The target is AL1_13060, a protein of the UPF0102 family from Rikenellaceae bacteria. The site spans the face of a helix, a neighbouring strand and nearby loops, and mixes hydrophobic side chains with several arginines.

Target sequence: MTAAAETGRAGERAATEYLRRAGYEICALNWRQGRYELDIVACREGVLHFVEVKTRRSGSLTPPEAAATQRKFRALSRAAACYLRTVGWEGEVQFDLAAAEAAADGSVRVELIENALEYNW

Starting minibinder, 65 residues: REEIRREFLREYLRVRDSPSSFNAFYKFLVIQLAKTGDERIQDLQFEAYDELREELIERRRRRAQ

In silico complex, binder last:
């Protein structure tokens, strides 16, 4: 397992725990169907949240890369739509970003940025 | 097709002056994508969305002046 893959998993675990502590119910983690992937699907107060996790190591000067290409936007939108169809969700949805920073001591800080995907592209 | 464009236009007109217009319109797109399993129809939905999102951007620019 590479260091980058371990950092990403640490970020996803931290984001999941952040959401649980904030009262979210976790509906799916690392959901896949075909080529479609969703990091975290969570629900709170009747709203279904699709949360993408972006992780970087503390001390890195590289900012989280904006993932806003037309192709990625369409892929994420189709993946979310596929999930909604599969589970039959007809309620409100929201698309968020969990910005995770992993420190050398293994701790991870998380910032939840609501509605982030609609503005970054 | 015309029905898809009409549906997206109706929603665009409903939300275009809302403070949350981009969020609302994107959420509408995803809900419409979920109602169909046909990728050709989804392609048309994306086309309608893209066209009207450009109009939303232009409208925001004019109002900011």
């Amino acid at each position: 397992m590479t260091a980058a893959a371990e950092t990403g998993r640490a970020g996803e675990r931290a984001a999941t725990e952040y959401l649980r502590r904030a009262g979210y119910e976790i509906c799916a983690l690392n959901w896949r169907q075909g080529r479609y992937e969703l990091d975290i699907v969570a629900c709170r107060e009747g709203v279904l949240h699709f949360v993408e996790v972006k992780t970087r190591r503390s001390g890195s000067l590289t900012p989280p890369e904006a993932a806003a290409t037309q192709r990625k936007f369409r892929a994420l939108s189709r993946a979310a739509a596929c999930y909604l169809r599969t589970v039959g969700w007809e309620g409100e949805v929201q698309f968020d970003l969990a910005a995770a920073e992993a420190a050398a001591d293994g701790s991870v800080r998380v910032e939840l940025i609501e509605n982030a995907l609609e503005y970054n592209w | 097709r015309e029905e898809i464009r009409r549906e997206f236009l109706r929603e665009y007109l409903r939300v275009r002056d809302s403070p949350s217009s981009f969020n609302a319109f994107y959420k509408f797109l995803v809900i419409q994508l979920a109602k169909t399993g046909d990728e050709r129809i989804q392609d048309l939905q994306f086309e309608a969305y893209d066209e009207l999102r450009e109009e939303l951007i232009e409208r925001r620019r004019r109002r900011a002046q």

The binder meets the site with its second and third helices. From the second, Tyr26, Val30, Leu33 and Ala34 cover a surface that includes target Phe73, Ser77, Ala81 and Phe95. From the third, Phe46 lies against the target helix, while Asp43 and Asp50 pair with target Arg78 and Arg74, respectively. All structures and binding outcomes here are computational estimates, and none has been measured.

## Round 1: positions 29, 37 and 42

If you make Leu29→Ile/Gly37→Tyr/Gln42→Trp in the starting binder, predicted binding drops sharply. Originally, Leu29 rests against target Phe73, loop residue Gly37 grazes target Arg85, and Gln42 hydrogen-bonds to target Arg78. The variant cannot be placed reliably, so its contacts are unknown. The added rings may crowd the interface, or the loop may need glycine's flexibility. The starting design is kept.

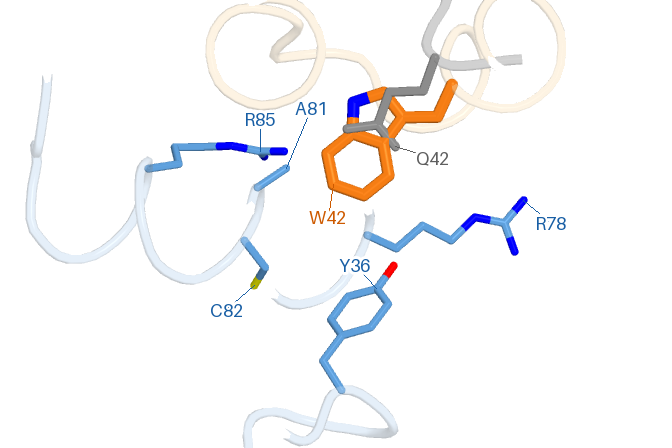
Binder Gln42→Trp, with the old side chain in gray, the new one in orange, and target residues including Tyr36, Arg78 and Arg85 in blue. Here and below, any dashes link polar atoms that lie close in one sampled model; some don't hold up in repeat predictions, and the text doesn't count them.

## Round 2: positions 35, 46 and 53

The prediction for Lys35→Asp/Phe46→His/Arg53→Gln is severely impaired binding relative to the start. Binder Lys35 and Arg53 only brush the target, whereas Phe46 lies across target Arg74, Ser77 and Arg78. No dependable complex emerges. Arginine has a hydrocarbon stem that a phenyl ring can cover, and the more polar histidine may do this poorly.

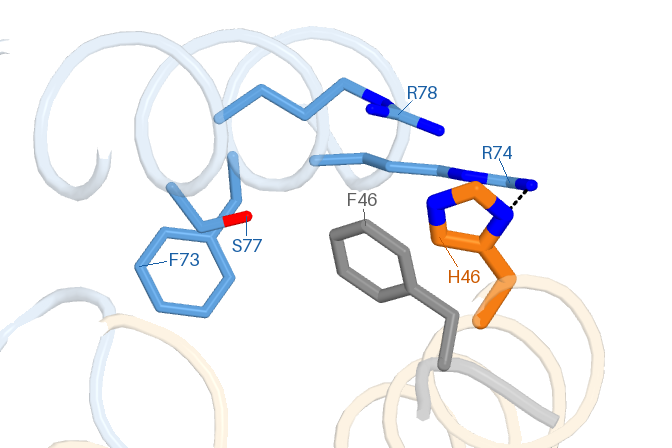
Binder Phe46→His beside target Phe73, Arg74, Ser77 and Arg78.

## Round 3: positions 21, 31 and 33

After Ser21→Ala/Ile31→Lys/Leu33→Met, the binder is expected to gain affinity over the start. Leu33 reaches only target Ser77, but the longer, flexible methionine also meets Arg78 and Ala81. Binder Lys31 now skims target Glu90, Gly91 and Val93, position 21 stays off the interface, and Leu29 loses target Phe73. Fuller coverage by methionine is a plausible cause, though it is not tested alone. All three replacements are carried forward.

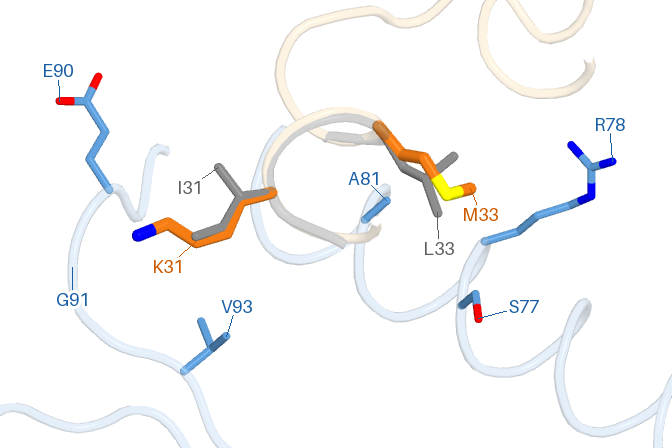
Binder Leu33→Met/Ile31→Lys with target Ser77, Arg78, Ala81, Glu90, Gly91 and Val93.

## Round 4: positions 27, 42 and 43

With Lys27→Ile/Gln42→Phe/Asp43→Lys, computed binding falls far below that of the best design so far. Ile27 keeps hydrophobic contact with the target strand but loses lysine's salt bridge to Glu92 and hydrogen bond to the Val93 backbone. Binder Phe42 and Lys43 make no lasting contact, and Phe46 loses target Arg74 and Arg78. The charge reversal is a likely contributor, since it puts a positive group where Asp43 paired with target Arg78.

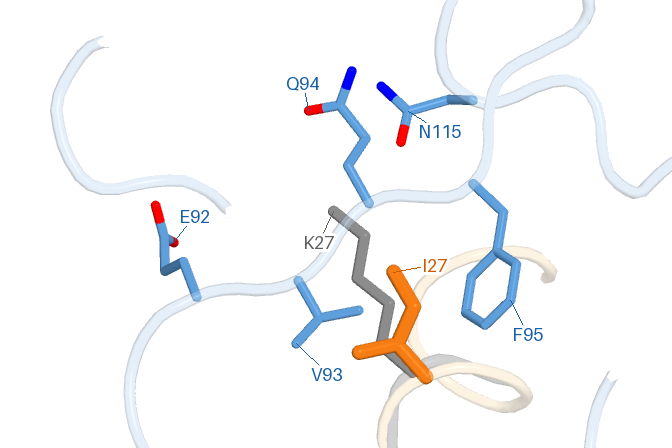
Binder Lys27→Ile near target Glu92, Val93, Gln94 and Phe95.

## Round 5: positions 25, 26 and 63

Modelling Phe25→Leu/Tyr26→Pro/Arg63→Ala gives essentially unaltered binding. Proline retains tyrosine's contacts with target Phe73 and Leu117 but gives up Phe95 and the hydrogen bond to Ser77. Binder Leu29 regains target Phe73, and the salt bridge to target Glu92 passes from Lys27 to Lys31. Positions 25 and 63 remain out of contact. Gains and losses may cancel, and the round 3 design stays.

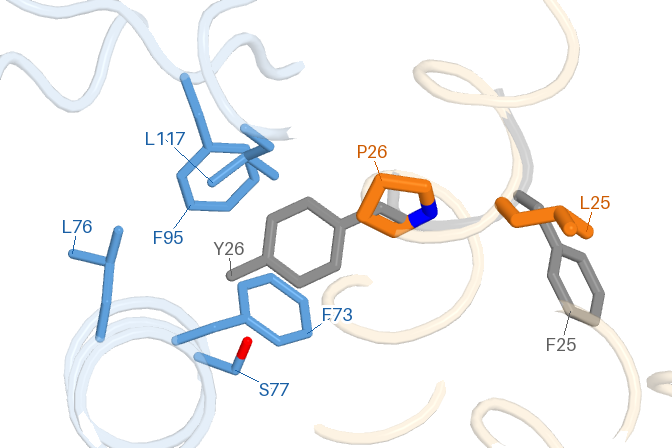
Binder Tyr26→Pro/Phe25→Leu with target Phe73, Ser77, Phe95 and Leu117.

## Round 6: positions 34, 36 and 46

After Ala34→Ile/Thr36→Trp/Phe46→Gln, the binder shows a large loss in predicted affinity. Beforehand, Ala34 nestles against target Ala81 and Leu84, and Thr36 lightly meets target Arg85. Afterwards, the binding arrangement is uncertain. As in round 2, a polar residue displaces the binder's Phe46 ring, which casts suspicion there, although the extra bulk at 34 and 36 could also matter.

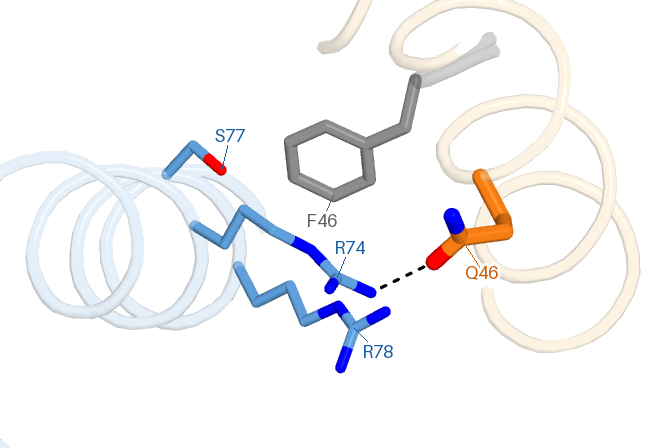
Binder Phe46→Gln beside target Arg74, Ser77 and Arg78.

## Round 7: positions 20, 31 and 35

If you introduce Ser20→Asn/Lys31→Pro/Lys35→Tyr, modelled binding goes down steeply. Asn20 and Pro31 make only glancing contacts, and Tyr35 preserves the backbone hydrogen bond to target Arg85. Binder Lys27 loses its bond to target Val93, but polar contacts appear elsewhere, so the contacts hardly explain the drop. Proline lacks a backbone amide hydrogen and may destabilize the second helix this far along it.

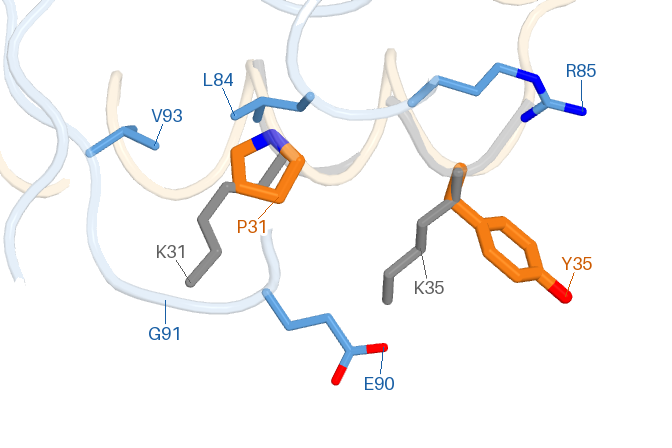
Binder Lys31→Pro/Lys35→Tyr near target Leu84, Arg85, Gly91 and Val93.

## Round 8: positions 15, 23 and 44

The computed result for Val15→Ile/Asn23→Ser/Leu44→Ala is improved binding. Asn23 leans on target Asn115 and Glu118, while the shorter serine gives up Glu118 and hydrogen-bonds to Asn115. That bond may help, but binder positions 15 and 44, which have no stable target contact, could act through the fold. This becomes the best design so far.

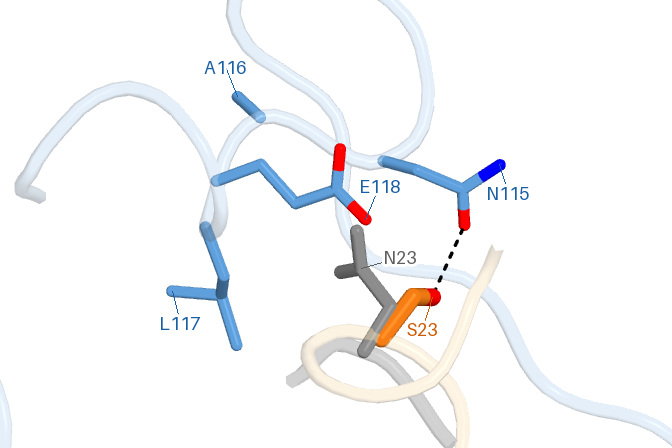
Binder Asn23→Ser alongside target Asn115, Ala116, Leu117 and Glu118.

## Round 9: positions 23, 39 and 50

After Ser23→Glu/Glu39→Asn/Asp50→Glu, expected affinity is about level with the best design so far. Glu23 still touches target Asn115 without the hydrogen bond, and Asn39 loses glutamate's salt bridge to target Arg35 and hydrogen bond to Tyr36. Binder Glu50 holds target Gln70 and Arg74 just as aspartate does. The lost bonds seem dispensable, perhaps because water can satisfy the same groups. These replacements are not kept.

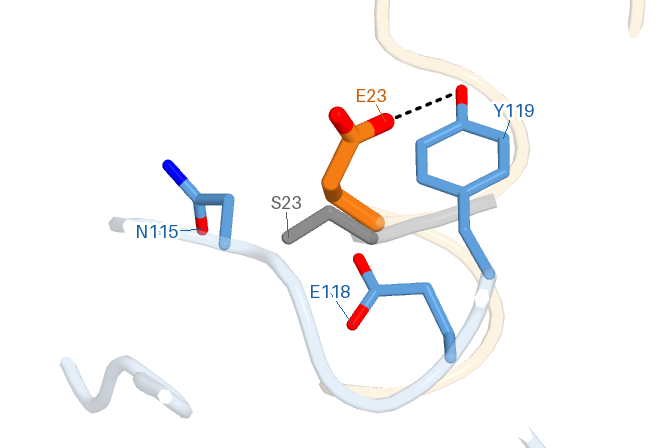
Binder Ser23→Glu near target Asn115, Glu118 and Tyr119.

## Round 10: positions 39, 49 and 60

Make Glu39→Trp/Tyr49→Ile/Arg60→His, and predicted binding weakens greatly. Trp39 forfeits the bonds to target Arg35 and Tyr36, though round 9 suggests that this is tolerable. Ile49 meets target Trp121 instead of Phe73, position 60 stays clear of the target, and Lys27 loses its salt bridge to target Glu92. The missing aromatic contact at 49 or the bulk of tryptophan may be responsible.

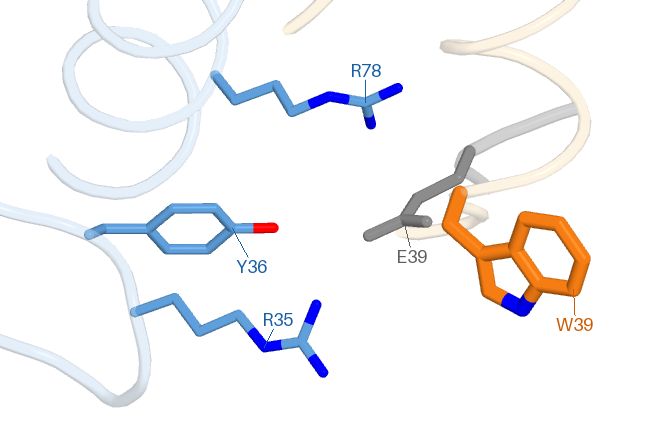
Binder Glu39→Trp with target Arg35, Tyr36 and Arg78.

## Round 11: positions 26, 30 and 42

For Tyr26→Val/Val30→Asn/Gln42→Ser, the prediction is strongly impaired binding. The binder settles in a different orientation, with Val26 taking over much of Val30's patch at target Ser77, Ala80 and Ala81. Asn30 moves to target Leu84, and Ser42 lacks glutamine's hydrogen bond to target Arg78. Since round 5 tolerates losing the tyrosine, a polar amide facing Val30's largely hydrophobic patch is a reasonable suspect.

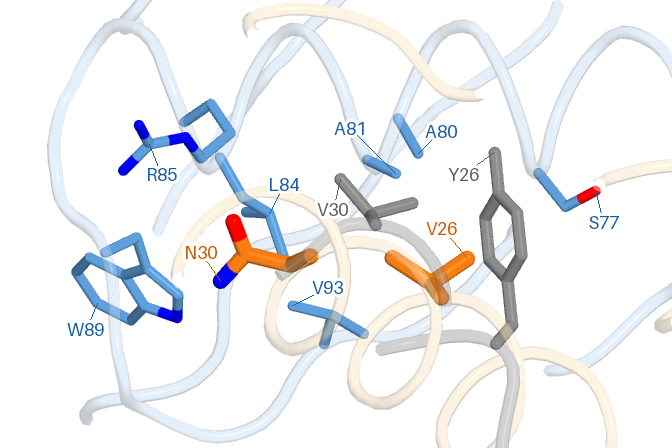
Binder Tyr26→Val/Val30→Asn, with the old binder laid onto the new pose, near target Ser77, Ala80, Ala81, Leu84 and Val93.

## Round 12: positions 34, 42 and 43

After Ala34→Gly/Gln42→Met/Asp43→Phe, the binder suffers a large loss in computed affinity. Gln42 and Asp43 both engage the charged tip of target Arg78, which their nonpolar successors cannot bond to in the same way. Glycine also removes the methyl group facing target Ala81 and Leu84 and tends to loosen helices. Any of these may contribute, but there is no trustworthy structure to check.

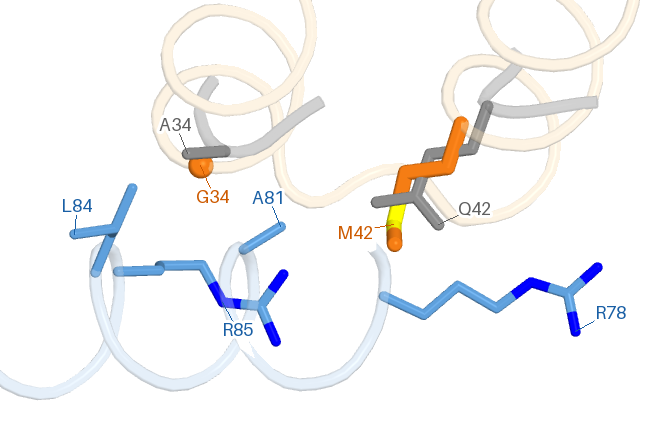
Binder Ala34→Gly/Gln42→Met beside target Arg78, Ala81, Leu84 and Arg85.

## Round 13: positions 27, 34 and 37

If you make Lys27→Val/Ala34→Leu/Gly37→Arg, predicted binding roughly stays put. Val27 drops lysine's polar bonds but keeps target Val93 and Phe95, and Leu34 preserves alanine's contacts. Arg37 lies against target Arg85 despite their like charges, while the binder backbone at 22 and 23 gains hydrogen bonds to target Glu118. Lys27 thus looks replaceable, which points toward positions 42 and 43 in round 4. The round 8 design stays.

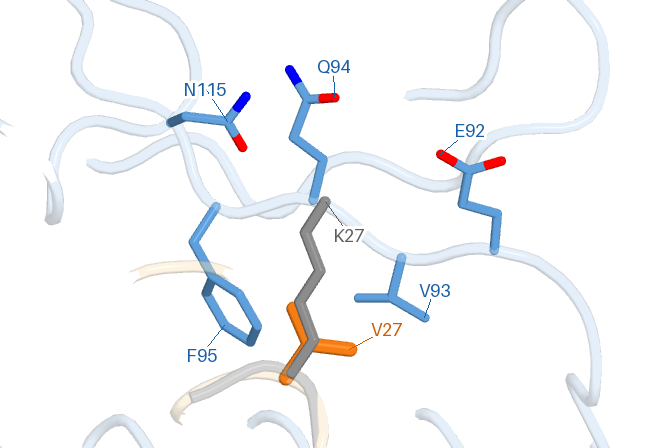
Binder Lys27→Val near target Glu92, Val93, Gln94 and Phe95.

## Round 14: positions 5, 31 and 33

Modelling Arg5→Tyr/Lys31→Ile/Met33→Leu gives impaired binding. Leu33 keeps target Ser77 but no longer reaches Arg78 or Ala81, and Ile31 cannot make lysine's hydrogen bond to the backbone of target Gly91. Position 5 is off the interface. This reverses part of round 3 and supports Met33, Lys31 or both as useful, without separating them.

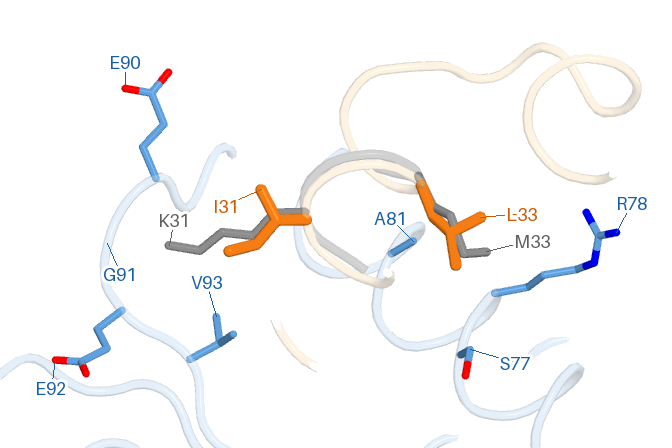
Binder Met33→Leu/Lys31→Ile with target Ser77, Arg78, Ala81, Gly91 and Val93.

## Round 15: positions 26, 46 and 49

After Tyr26→Ile/Phe46→Tyr/Tyr49→Asn, expected affinity is far below that of the best design so far. The original rings together cover target Phe73, Arg74, Ser77 and Arg78, and the variant finds no convincing placement. Losing aromatic cover over target Phe73 may be the cause, as may the added hydroxyl at binder position 46.

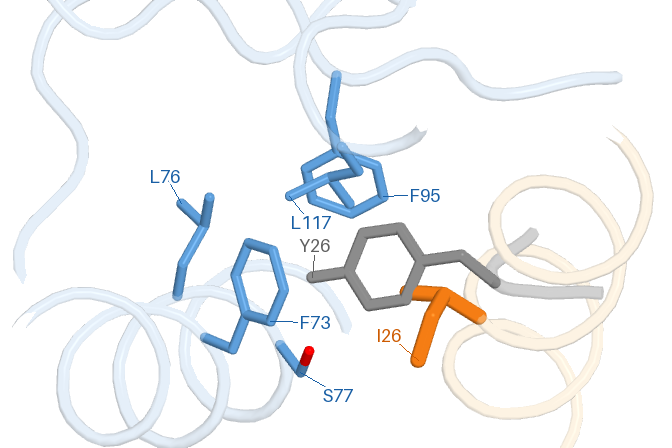
Binder Tyr26→Ile among target Phe73, Ser77, Phe95 and Leu117.

## Round 16: positions 24, 25 and 26

With Ala24→Asp/Phe25→Leu/Tyr26→Pro, predicted binding goes up. Pro26 again keeps target Phe73 and Leu117, while Asp24 and Leu25 make no persistent contact. Binder Leu29 and Phe46 close onto target Phe73, and Asp43 gains a salt bridge to target Arg74, although binder Ser23, Lys27 and Lys31 lose polar bonds. A smaller residue may let the helices settle differently, and proline is easier to accommodate near a helix's start. Yet the same replacements at 25 and 26 bring no gain in round 5, so the benefit may depend on Asp24, the retained Arg63 or the round 8 changes. All three replacements are kept.

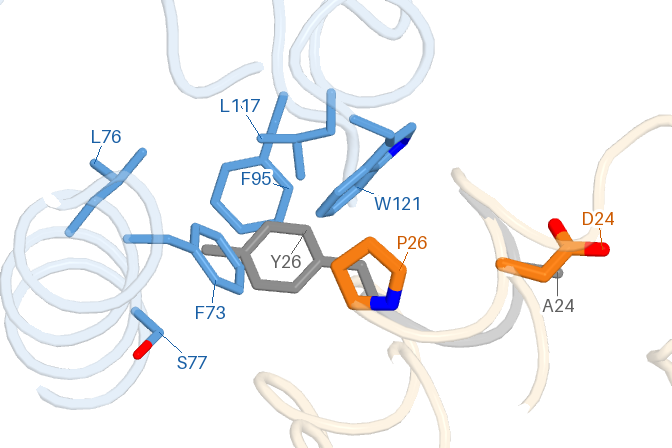
Binder Tyr26→Pro/Ala24→Asp with target Phe73, Ser77, Phe95, Leu117 and Trp121.

## The final design

The round 16 design is the best overall, with far better predicted binding than the start. It combines the replacements of rounds 3, 8 and 16.

Final sequence: REEIRREFLREYLRIRDSPSAFSDLPKFLVKQMAKTGDERIQDAQFEAYDELREELIERRRRRAQ

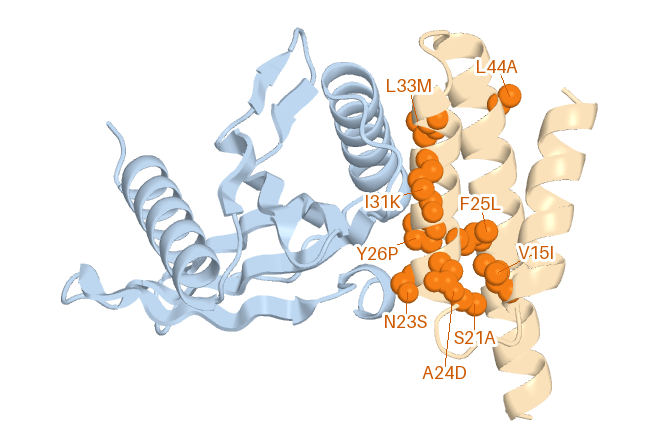
The whole final complex, with the target in pale blue, the binder in pale orange and side chains that differ from the start as orange spheres.

The predictions favor a binder with a hydrophobic centre: Pro26, Leu29 and the aromatic Phe46 and Tyr49 around target Phe73, Val30 against target Ala80 and Phe95, and a long, flexible Met33 over target Ser77 and Arg78. Alanine or leucine at binder position 34 suits target Ala81 and Leu84. Around this centre, they favor an acid at 43 for target Arg74 and Arg78, either acid at 50 for target Gln70, and lysine at 31 near target Glu92. Binder positions 23 and 27 appear more forgiving.

Because replacements come in groups, the warnings are inferences. The predictions disfavor designs that make binder position 30 or 46 more polar, remove the ring at 49, put proline at 31, or give up the negative charge at 43 that faces the target's arginines.